The binder covers a patch made mostly of helix and loop on a GIY-YIG intron endonuclease domain from Suoliviridae, a surface where lysines and arginines mingle with polar and aliphatic side chains.

Target sequence: MEKFKFYYNGQVNLPKHAGIYAIVNILNNKKYVGSTSNLSKRYRQHFNLLVKNKHINIHLQNAYNKYGNSSFEFWILEQCDDIPDTLLLLEQKYIDSDGDYNICKIAGKTTGIKGKAHEITEYQRSKIIEANKNRIWTKEELERRSLLMKNSPLVASQRKPVLQYSTDNKLLNEFDSIMSAARYLKNENARVSIKRCCQRKQKLAYNFKWRYKYDNKNDKQ

Starting binder, a 67-residue minibinder: SVEEVVKKIAERAVKENLEPQEVIDILFILSDQSGYSIHKVFSLFKKYFDDEEFLKKVKKLIKEELS

Structure prediction before any mutation:
């Protein structure tokens, strides 16, 4: 599997062959999958749009802006003949398994149109958001994602377990992160207040005390 | 539909003052995703875009990309 960085001033020797590719966020392993008749030209076209904040996939563009160019790679998944039916079939195979930034995985959108959140109507966008909000992860999916996050040195340094205490200082729960604690409360805004409690800038959040499990200055990064 | 997506791209090209190169990059990505040829996608774009000088530049860049 050939992997390429997005070079600002680089002449890059990508194959001019047809094939299946992914644009990969190497920090979280999320991917945008695509097919093309010319891998070299498609690499450049994606980079030109991403660097200018003009990409048509809003999820991919937002991730590029958030994580930066150095966090993204262009991977050649498979080189194949430039046969439209073969390209679409292979692309759909990789989208189904790895298309995190491709929105075609959402119910009712797996046929005909691939991964274009920016071109999707506001109605379709709201349906996609609602479907993702209610997605139920299997135990194996959650465990695999948790293990991957734990074993990444960069992700491990960013993860901070949080303890929930009663007002009487009784330990009630432990969460893997502030995000997990906010999900438990079913309130996205809780993240801010929980963080302020962990930072000792606020005494209580949602009538609980919150502390980082490892309250020291020595990060394992 | 593909045509509705192309209409939105044309509207965006005006609203955000996209360059001809940025337009062709978008149209090629859409061509691959939709299975429509680049020529079909461009013909749809022309239905919703009125600047003939811009369209000449886009057409020239498409030819260069295909060569």
């Amino acid at each position: 599997m050939e992997k390429f960085k997005f070079y600002y001033n680089g002449q890059v020797n990508l194959p001019k062959h047809a094939g299946i590719y992914a644009i990969v966020n190497i920090l979280n392993n999320k991917k945008y999958v695509g097919s093309t008749s010319n891998l070299s030209k498609r690499y450049r076209q994606h980079f030109n749009l991403l660097v200018k904040n003009k990409h048509i996939n809003i999820h991919l563009q937002n991730a590029y802006n958030k994580y930066g160019n150095s966090s993204f790679e262009f991977w050649i998944l498979e080189q194949c003949d430039d046969i439209p039916d073969t390209l679409l079939l292979l692309e759909q195979k990789y989208i189904d398994s790895d298309g995190d930034y491709n929105i075609c995985k959402i119910a009712g959108k797996t046929t005909g149109i691939k991964g274009k959140a920016h071109e999707i109507t506001e109605y379709q966008r709201s349906k996609i958001i609602e479907a993702n909000k209610n997605r139920i992860w299997t135990k194996e999916e959650l465990e695999r994602r948790s293990l991957l996050m734990k074993n990444s040195p960069l992700v491990a340094s960013q993860r901070k377990p949080v303890l929930q205490y009663s007002t009487d200082n009784k330990l009630l729960n432990e969460f893997d992160s502030i995000m997990s604690a906010a999900r438990y409360l079913k309130n996205e805004n809780a993240r801010v207040s929980i963080k302020r409690c962990c930072q000792r800038k606020q005494k209580l959040a949602y009538n609980f005390k919150w502390r980082y499990k490892y309250d020291n200055k020595n990060d394992k990064q | 539909s593909v045509e509705e997506v192309v209409k939105k791209i044309a509207e965006r090209a005006v609203k955000e003052n996209l360059e001809p190169q940025e337009v062709i990059d978008i149209l090629f990505i859409l061509s691959d995703q939709s299975g429509y040829s680049i020529h079909k996608v461009f013909s749809l774009f022309k239905k919703y875009f009125d600047d003939e000088e811009f369209l000449k530049k886009v057409k020239k860049l498409i030819k260069e990309e295909l060569s």

The binder's second helix supplies most of the contacts, helped by the first helix, the loop after it and the fourth helix. All structures, and all verdicts on binding, come from computation rather than measurement. Each step makes its swaps in the binder and is compared with the working design, the best so far.

Step 1. Predicted gain, loss or no change from E22K + E64D?

Result: A large predicted loss. Binder Glu22 lies against target Lys52 and Lys54, forming a salt bridge with Lys52, while binder Glu64 has no lasting contact. The variant has no reliable placement on the target, plausibly because a lysine now faces two like charges.

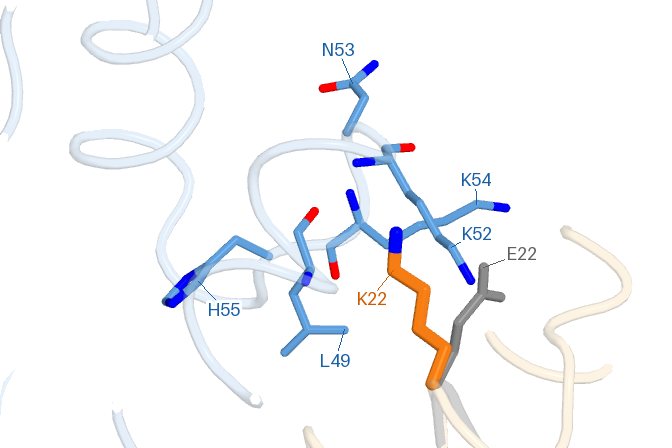
E22K on the earlier pose near target Lys52 and Lys54, with the old side chain gray, the new orange and the target blue. In every panel, a dashed line is a polar contact in that particular model; the text follows the consensus of the predictions, so the two can differ.

Step 2. Is D32W + S67R predicted to enhance affinity, reduce it or leave it alone?

Result: Predicted to reduce it sharply. Binder Asp32 hydrogen-bonds to target Thr36 and pairs with Arg42, whereas the binder's terminal Ser67 only grazes target Lys41. No convincing complex emerges. Tryptophan may be too bulky here, and the added arginine may repel the lysine.

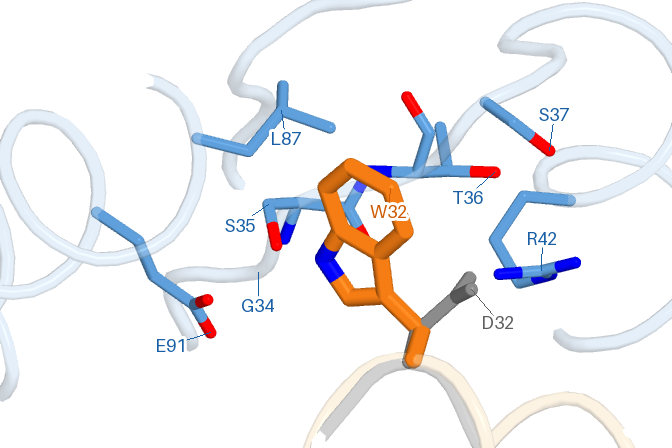
D32W on the earlier pose, near target Thr36 and Arg42.

Step 3. Is E16Y + D25I tolerated without loss of predicted affinity?

Result: No, much of it is lost. Binder Glu16 merely brushes target Lys54, but binder Asp25 rests on target Gln45 and Leu49 and hydrogen-bonds to Asn48. Isoleucine cannot make that bond, which may be why the variant's position is uncertain.

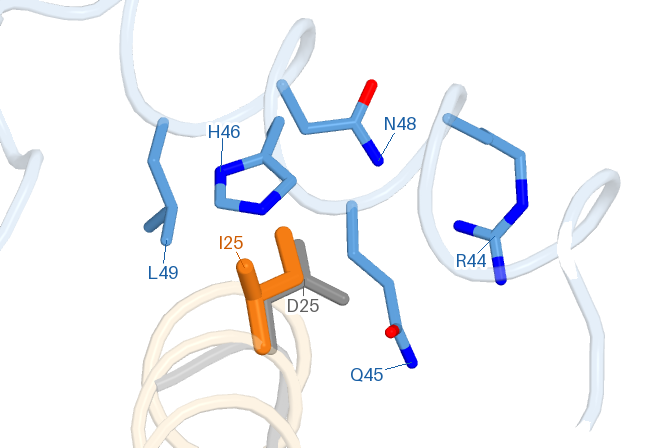
D25I on the earlier pose, near target Gln45, Asn48 and Leu49.

Step 4. If we make I26F + F28D, do we lose predicted affinity?

Result: Yes, it falls steeply. Binder Ile26 nestles against target Leu49 and Ile56, and binder Phe28 covers target Gln45. The variant finds no dependable fit. A ring may crowd the aliphatic patch, and aspartate offers little packing surface.

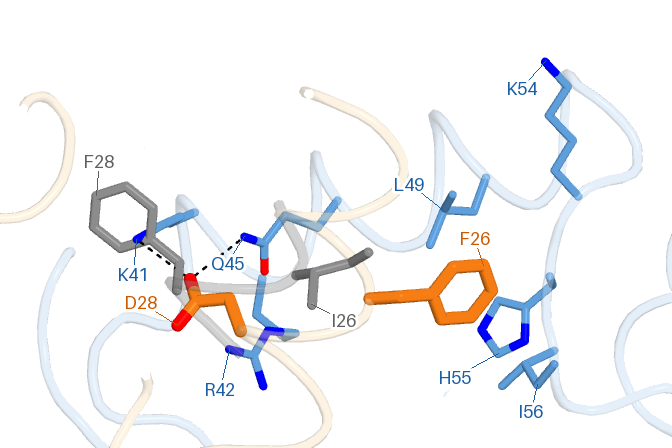
I26F + F28D, near target Gln45, Leu49 and Ile56.

Step 5. Is the R12Y + L66Y variant expected to bind less or more avidly than the working design?

Result: Less avidly, by prediction. Binder Arg12 lies along target Lys54 and hydrogen-bonds to its backbone, while binder Leu66 just reaches target Lys41. The new arrangement is unresolved, but tyrosine may fail to reproduce arginine's flexible reach.

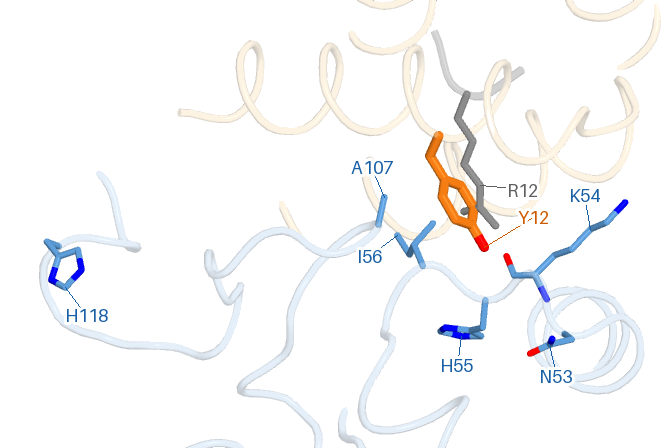
R12Y, near target Asn53 and Lys54.

Step 6. Does I26V + F28Q sacrifice predicted binding strength?

Result: Yes, strength is sacrificed. Binder Val26 still meets target Leu49 and Ile56, but binder Gln28 only skims target Lys41, Arg42 and Gln45. The binder shifts: its Glu22 and Ile29 lose packing on target Lys52 and Ile56 respectively, its Ile9 reaches Ile56, and its Glu65 trades a backbone hydrogen bond to target Lys41 for a salt bridge. Both swaps remove hydrophobic surface, a possible cause.

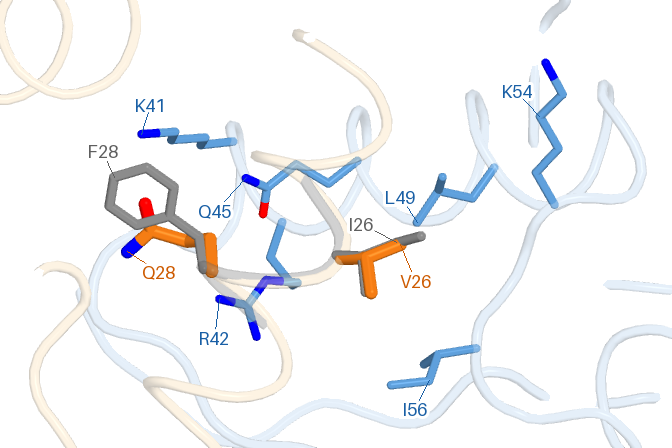
I26V + F28Q, with the old binder on the new pose, near target Gln45, Leu49 and Ile56.

Step 7. Predicted gain, loss or no change from I29L + E64D?

Result: A large predicted loss. Binder Ile29 sits against target His46 and Ile56, and the variant cannot be placed with confidence. Leucine's different branching may matter, but E64D also featured in step 1 and could contribute despite having no steady contact to lose.

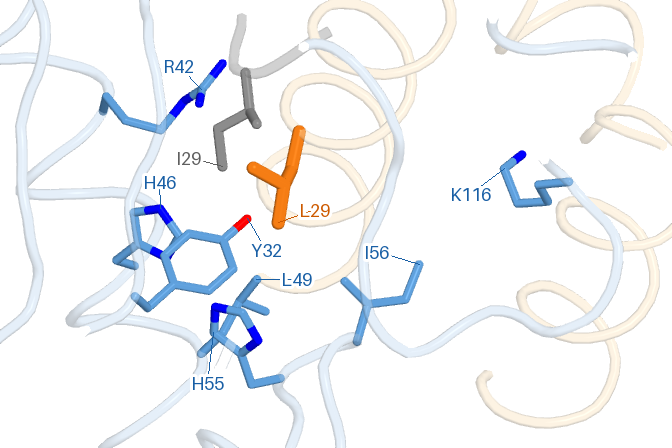
I29L, near target His46 and Ile56.

Step 8. Would you class F28Y + D32Y as enhancing, reducing or neutral for predicted affinity?

Result: Strongly affinity-reducing. The swaps alter the binder's ring on target Gln45 and remove its acid beside target Thr36 and Arg42, leaving no trustworthy pose. A second loss with an aromatic at binder position 32 suggests limited room there.

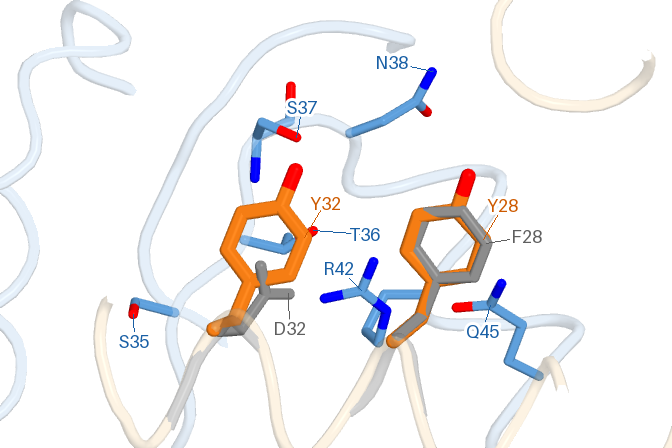
F28Y + D32Y on the earlier pose, near target Thr36, Arg42 and Gln45.

Step 9. Is I9M + I29E tolerated, as far as predicted affinity goes?

Result: No, the drop is large. Binder Ile9, in the first helix, has no persistent target contact, while binder Ile29 meets target His46 and Ile56. Docking becomes uncertain. Glutamate, like leucine before it, may fit that spot poorly, and partly burying its charge would be costly.

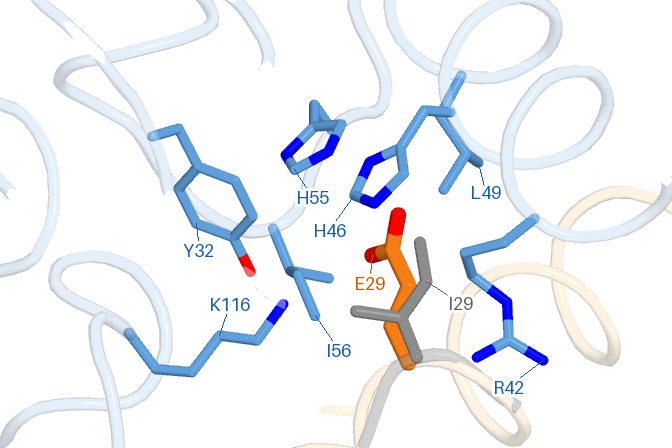
I29E on the earlier pose, near target His46 and Ile56.

Step 10. If we make E16Y + L18D, is affinity expected to fall?

Result: No, predicted affinity is roughly kept, and the working design stays. In the binder's loop, Asp18 replaces leucine's packing against target Lys54 with a salt bridge, perhaps an even trade. Binder Tyr16 lightly touches target Lys54 and Pro153, and the pose shifts, parting binder Ile29 from target Ile56. Tolerance of E16Y here points to D25I as the likelier problem in step 3.

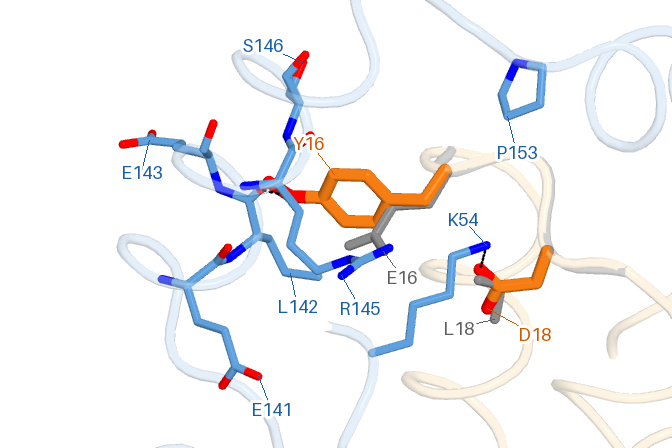
E16Y + L18D, with the old binder on the new pose, near target Lys54 and Pro153.

Step 11. Does Q33Y + E65L bind less or more avidly in the model?

Result: Far less avidly, as modelled. Binder Gln33 hydrogen-bonds to target Tyr32. Binder Glu65, in the fourth helix, engages target Lys41, pairs with Arg44 and hydrogen-bonds to Gln45. No clear binding mode remains, and leucine's inability to make those side-chain bonds is one possible reason.

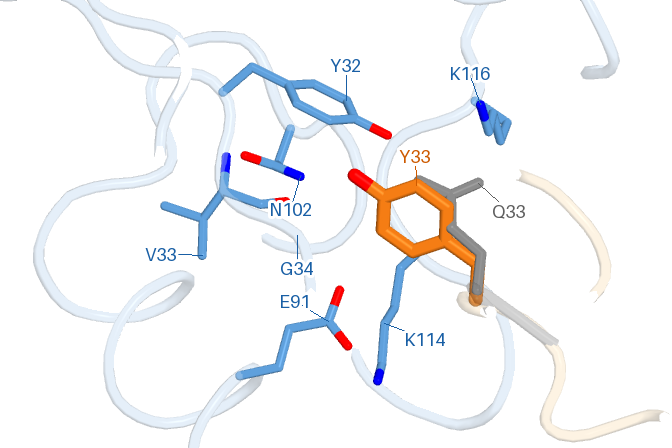
Q33Y on the earlier pose, near target Tyr32.

Step 12. Does E22A + Q33K cost any predicted binding strength?

Result: Yes, a great deal. Alanine cannot keep the binder's salt bridge to target Lys52, and lysine replaces the glutamine bonded to target Tyr32. The complex is poorly defined. Both swaps make the binder more positive, which probably suits this basic surface badly.

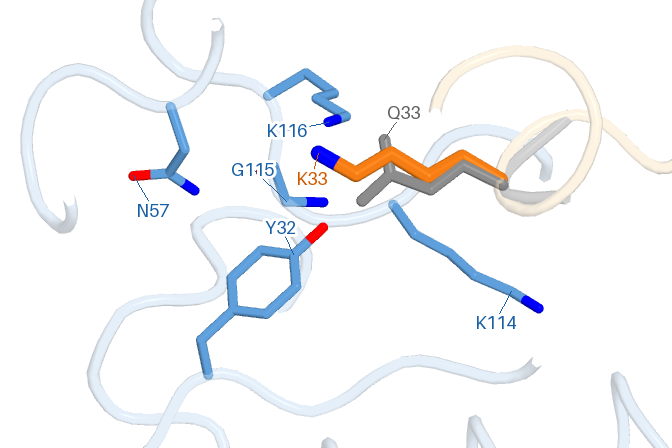
Q33K on the earlier pose, near target Tyr32 and Lys116.

Step 13. Predicted gain, loss or no change from D32S + S34A?

Result: A large predicted gain, and this becomes the working design. The pose shifts. Binder Ser32 hydrogen-bonds to target Arg42, giving up aspartate's salt bridge and its contacts with target Thr36. Binder Ala34 grazes target Gly108, where serine had no steady partner. These contacts alone do not explain the gain, though a smaller residue at 32 may let the helix settle better, and alanine favors helices.

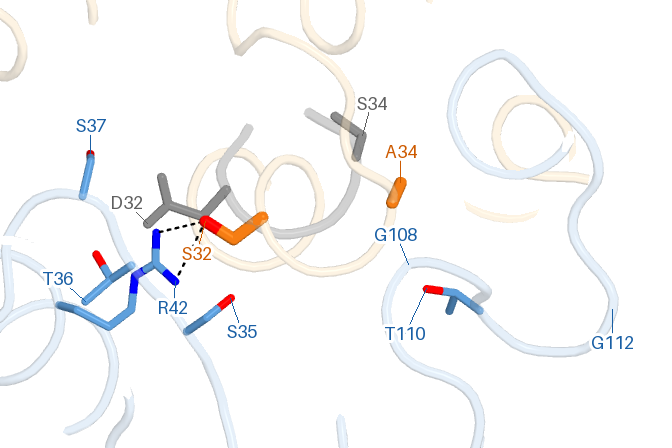
D32S + S34A, near target Thr36, Arg42 and Gly108.

Step 14. Is the predicted effect of L18Q + E65A on affinity enhancing, reducing or neutral?

Result: Strongly reducing. Binder Leu18 leans on target Lys54, and binder Glu65 holds target Lys41 and Gln45. The variant lacks a credible pose. Since position 18 accepted aspartate earlier, trimming Glu65 seems the likelier cause.

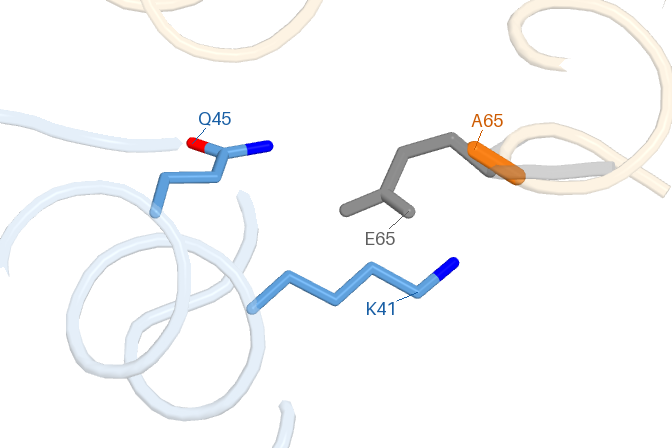
E65A on the earlier pose, near target Lys41 and Gln45.

Step 15. Can the binder take Q33K + E65G without losing predicted affinity?

Result: No, it falls a long way. The binder's links to target Tyr32, Lys41 and Gln45 are all disturbed, and its placement is again doubtful. Positive charge is added, an acid is removed, and glycine may also fray the fourth helix.

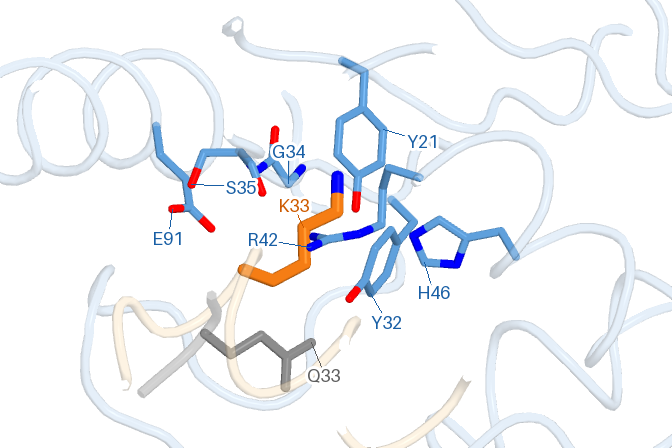
Q33K on the earlier pose, near target Tyr32 and Arg42.

Step 16. If we make L18F + Q33E, do we lose predicted affinity?

Result: No, we gain it, and both swaps join the working design. Binder Phe18 keeps the packing against target Lys54, binder Glu33 keeps the hydrogen bond to target Tyr32, and binder Ile9 now meets target Ile56. The ring may cover the lysine more fully, and the carboxylate may accept the bond better, but their contributions cannot be separated.

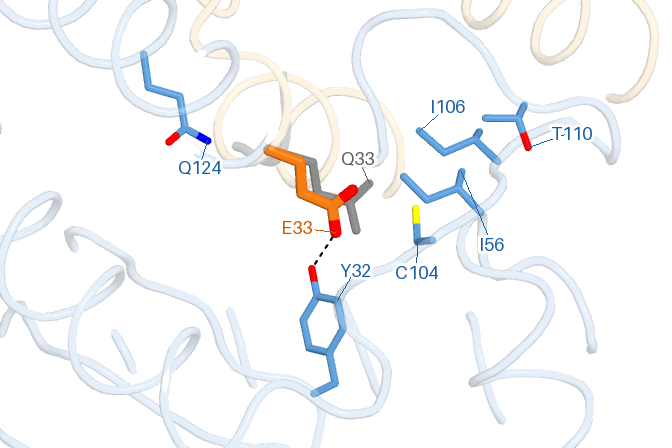
Q33E, near target Tyr32 and Ile56.

Step 17. Is S1M + A34S expected to bind less or more avidly than the working design?

Result: About equally avidly, by prediction, so neither swap is kept. Binder Met1 loses serine's faint touch on target Ile113, and binder Ser34 brushes target Tyr123 just as alanine does. Restoring this serine at little apparent cost suggests that D32S mattered more in step 13.

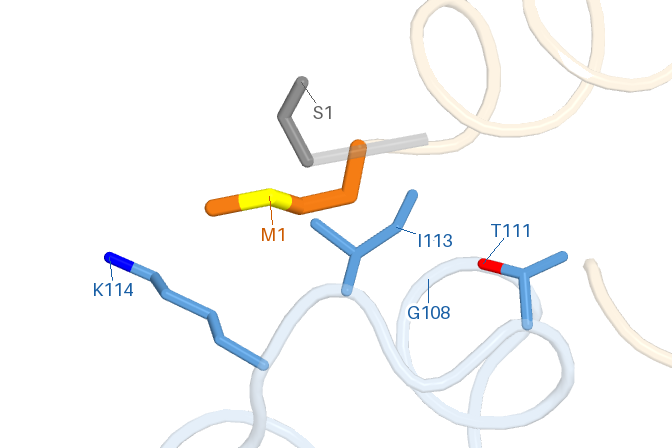
S1M, near target Ile113.

The best design is that of step 16, carrying L18F + D32S + Q33E + S34A. It has a confidently modelled interface and is predicted to bind far better than the starting binder.

Final sequence: SVEEVVKKIAERAVKENFEPQEVIDILFILSSEAGYSIHKVFSLFKKYFDDEEFLKKVKKLIKEELS

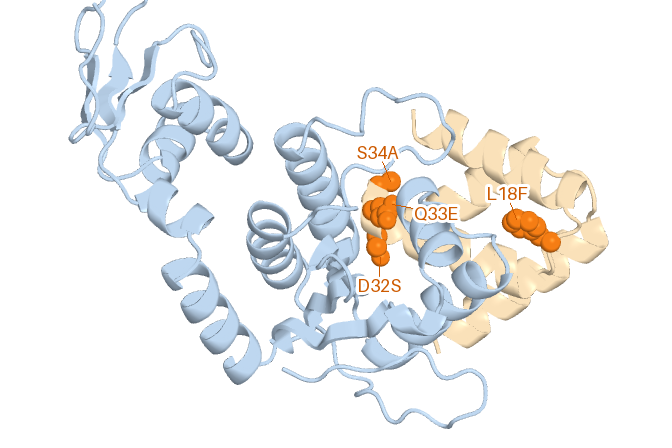
The final complex, with the target pale blue, the binder pale orange and side chains changed from the start as orange spheres.

The predictions favor a binder with a compact hydrophobic center: Ile26 and Ile9 on target Ile56, Ile26 also on Leu49, and Ile29 on target Gln45 and His46. Around it they favor acids, with binder Glu22 facing target Lys52 and Lys54, Asp25 facing Arg44 and Asn48, and Glu65 facing Lys41, Arg44 and Gln45.

Binder position 32 does best with a small polar side chain beside target Arg42, and position 33 with a hydrogen-bond acceptor for target Tyr32. Binder Arg12 and Phe18 cover target Lys54, although aspartate is also tolerated at 18. Binder Phe28 seems worth keeping, despite making no steady contact in the final model.

Every step pairs two swaps, so single-position lessons remain inferences. With that caveat, the predictions argue against aromatics at binder position 32, lysine at 22 or 33, reshaping the isoleucines at 26 and 29, and removing the acids at 22, 25 and 65.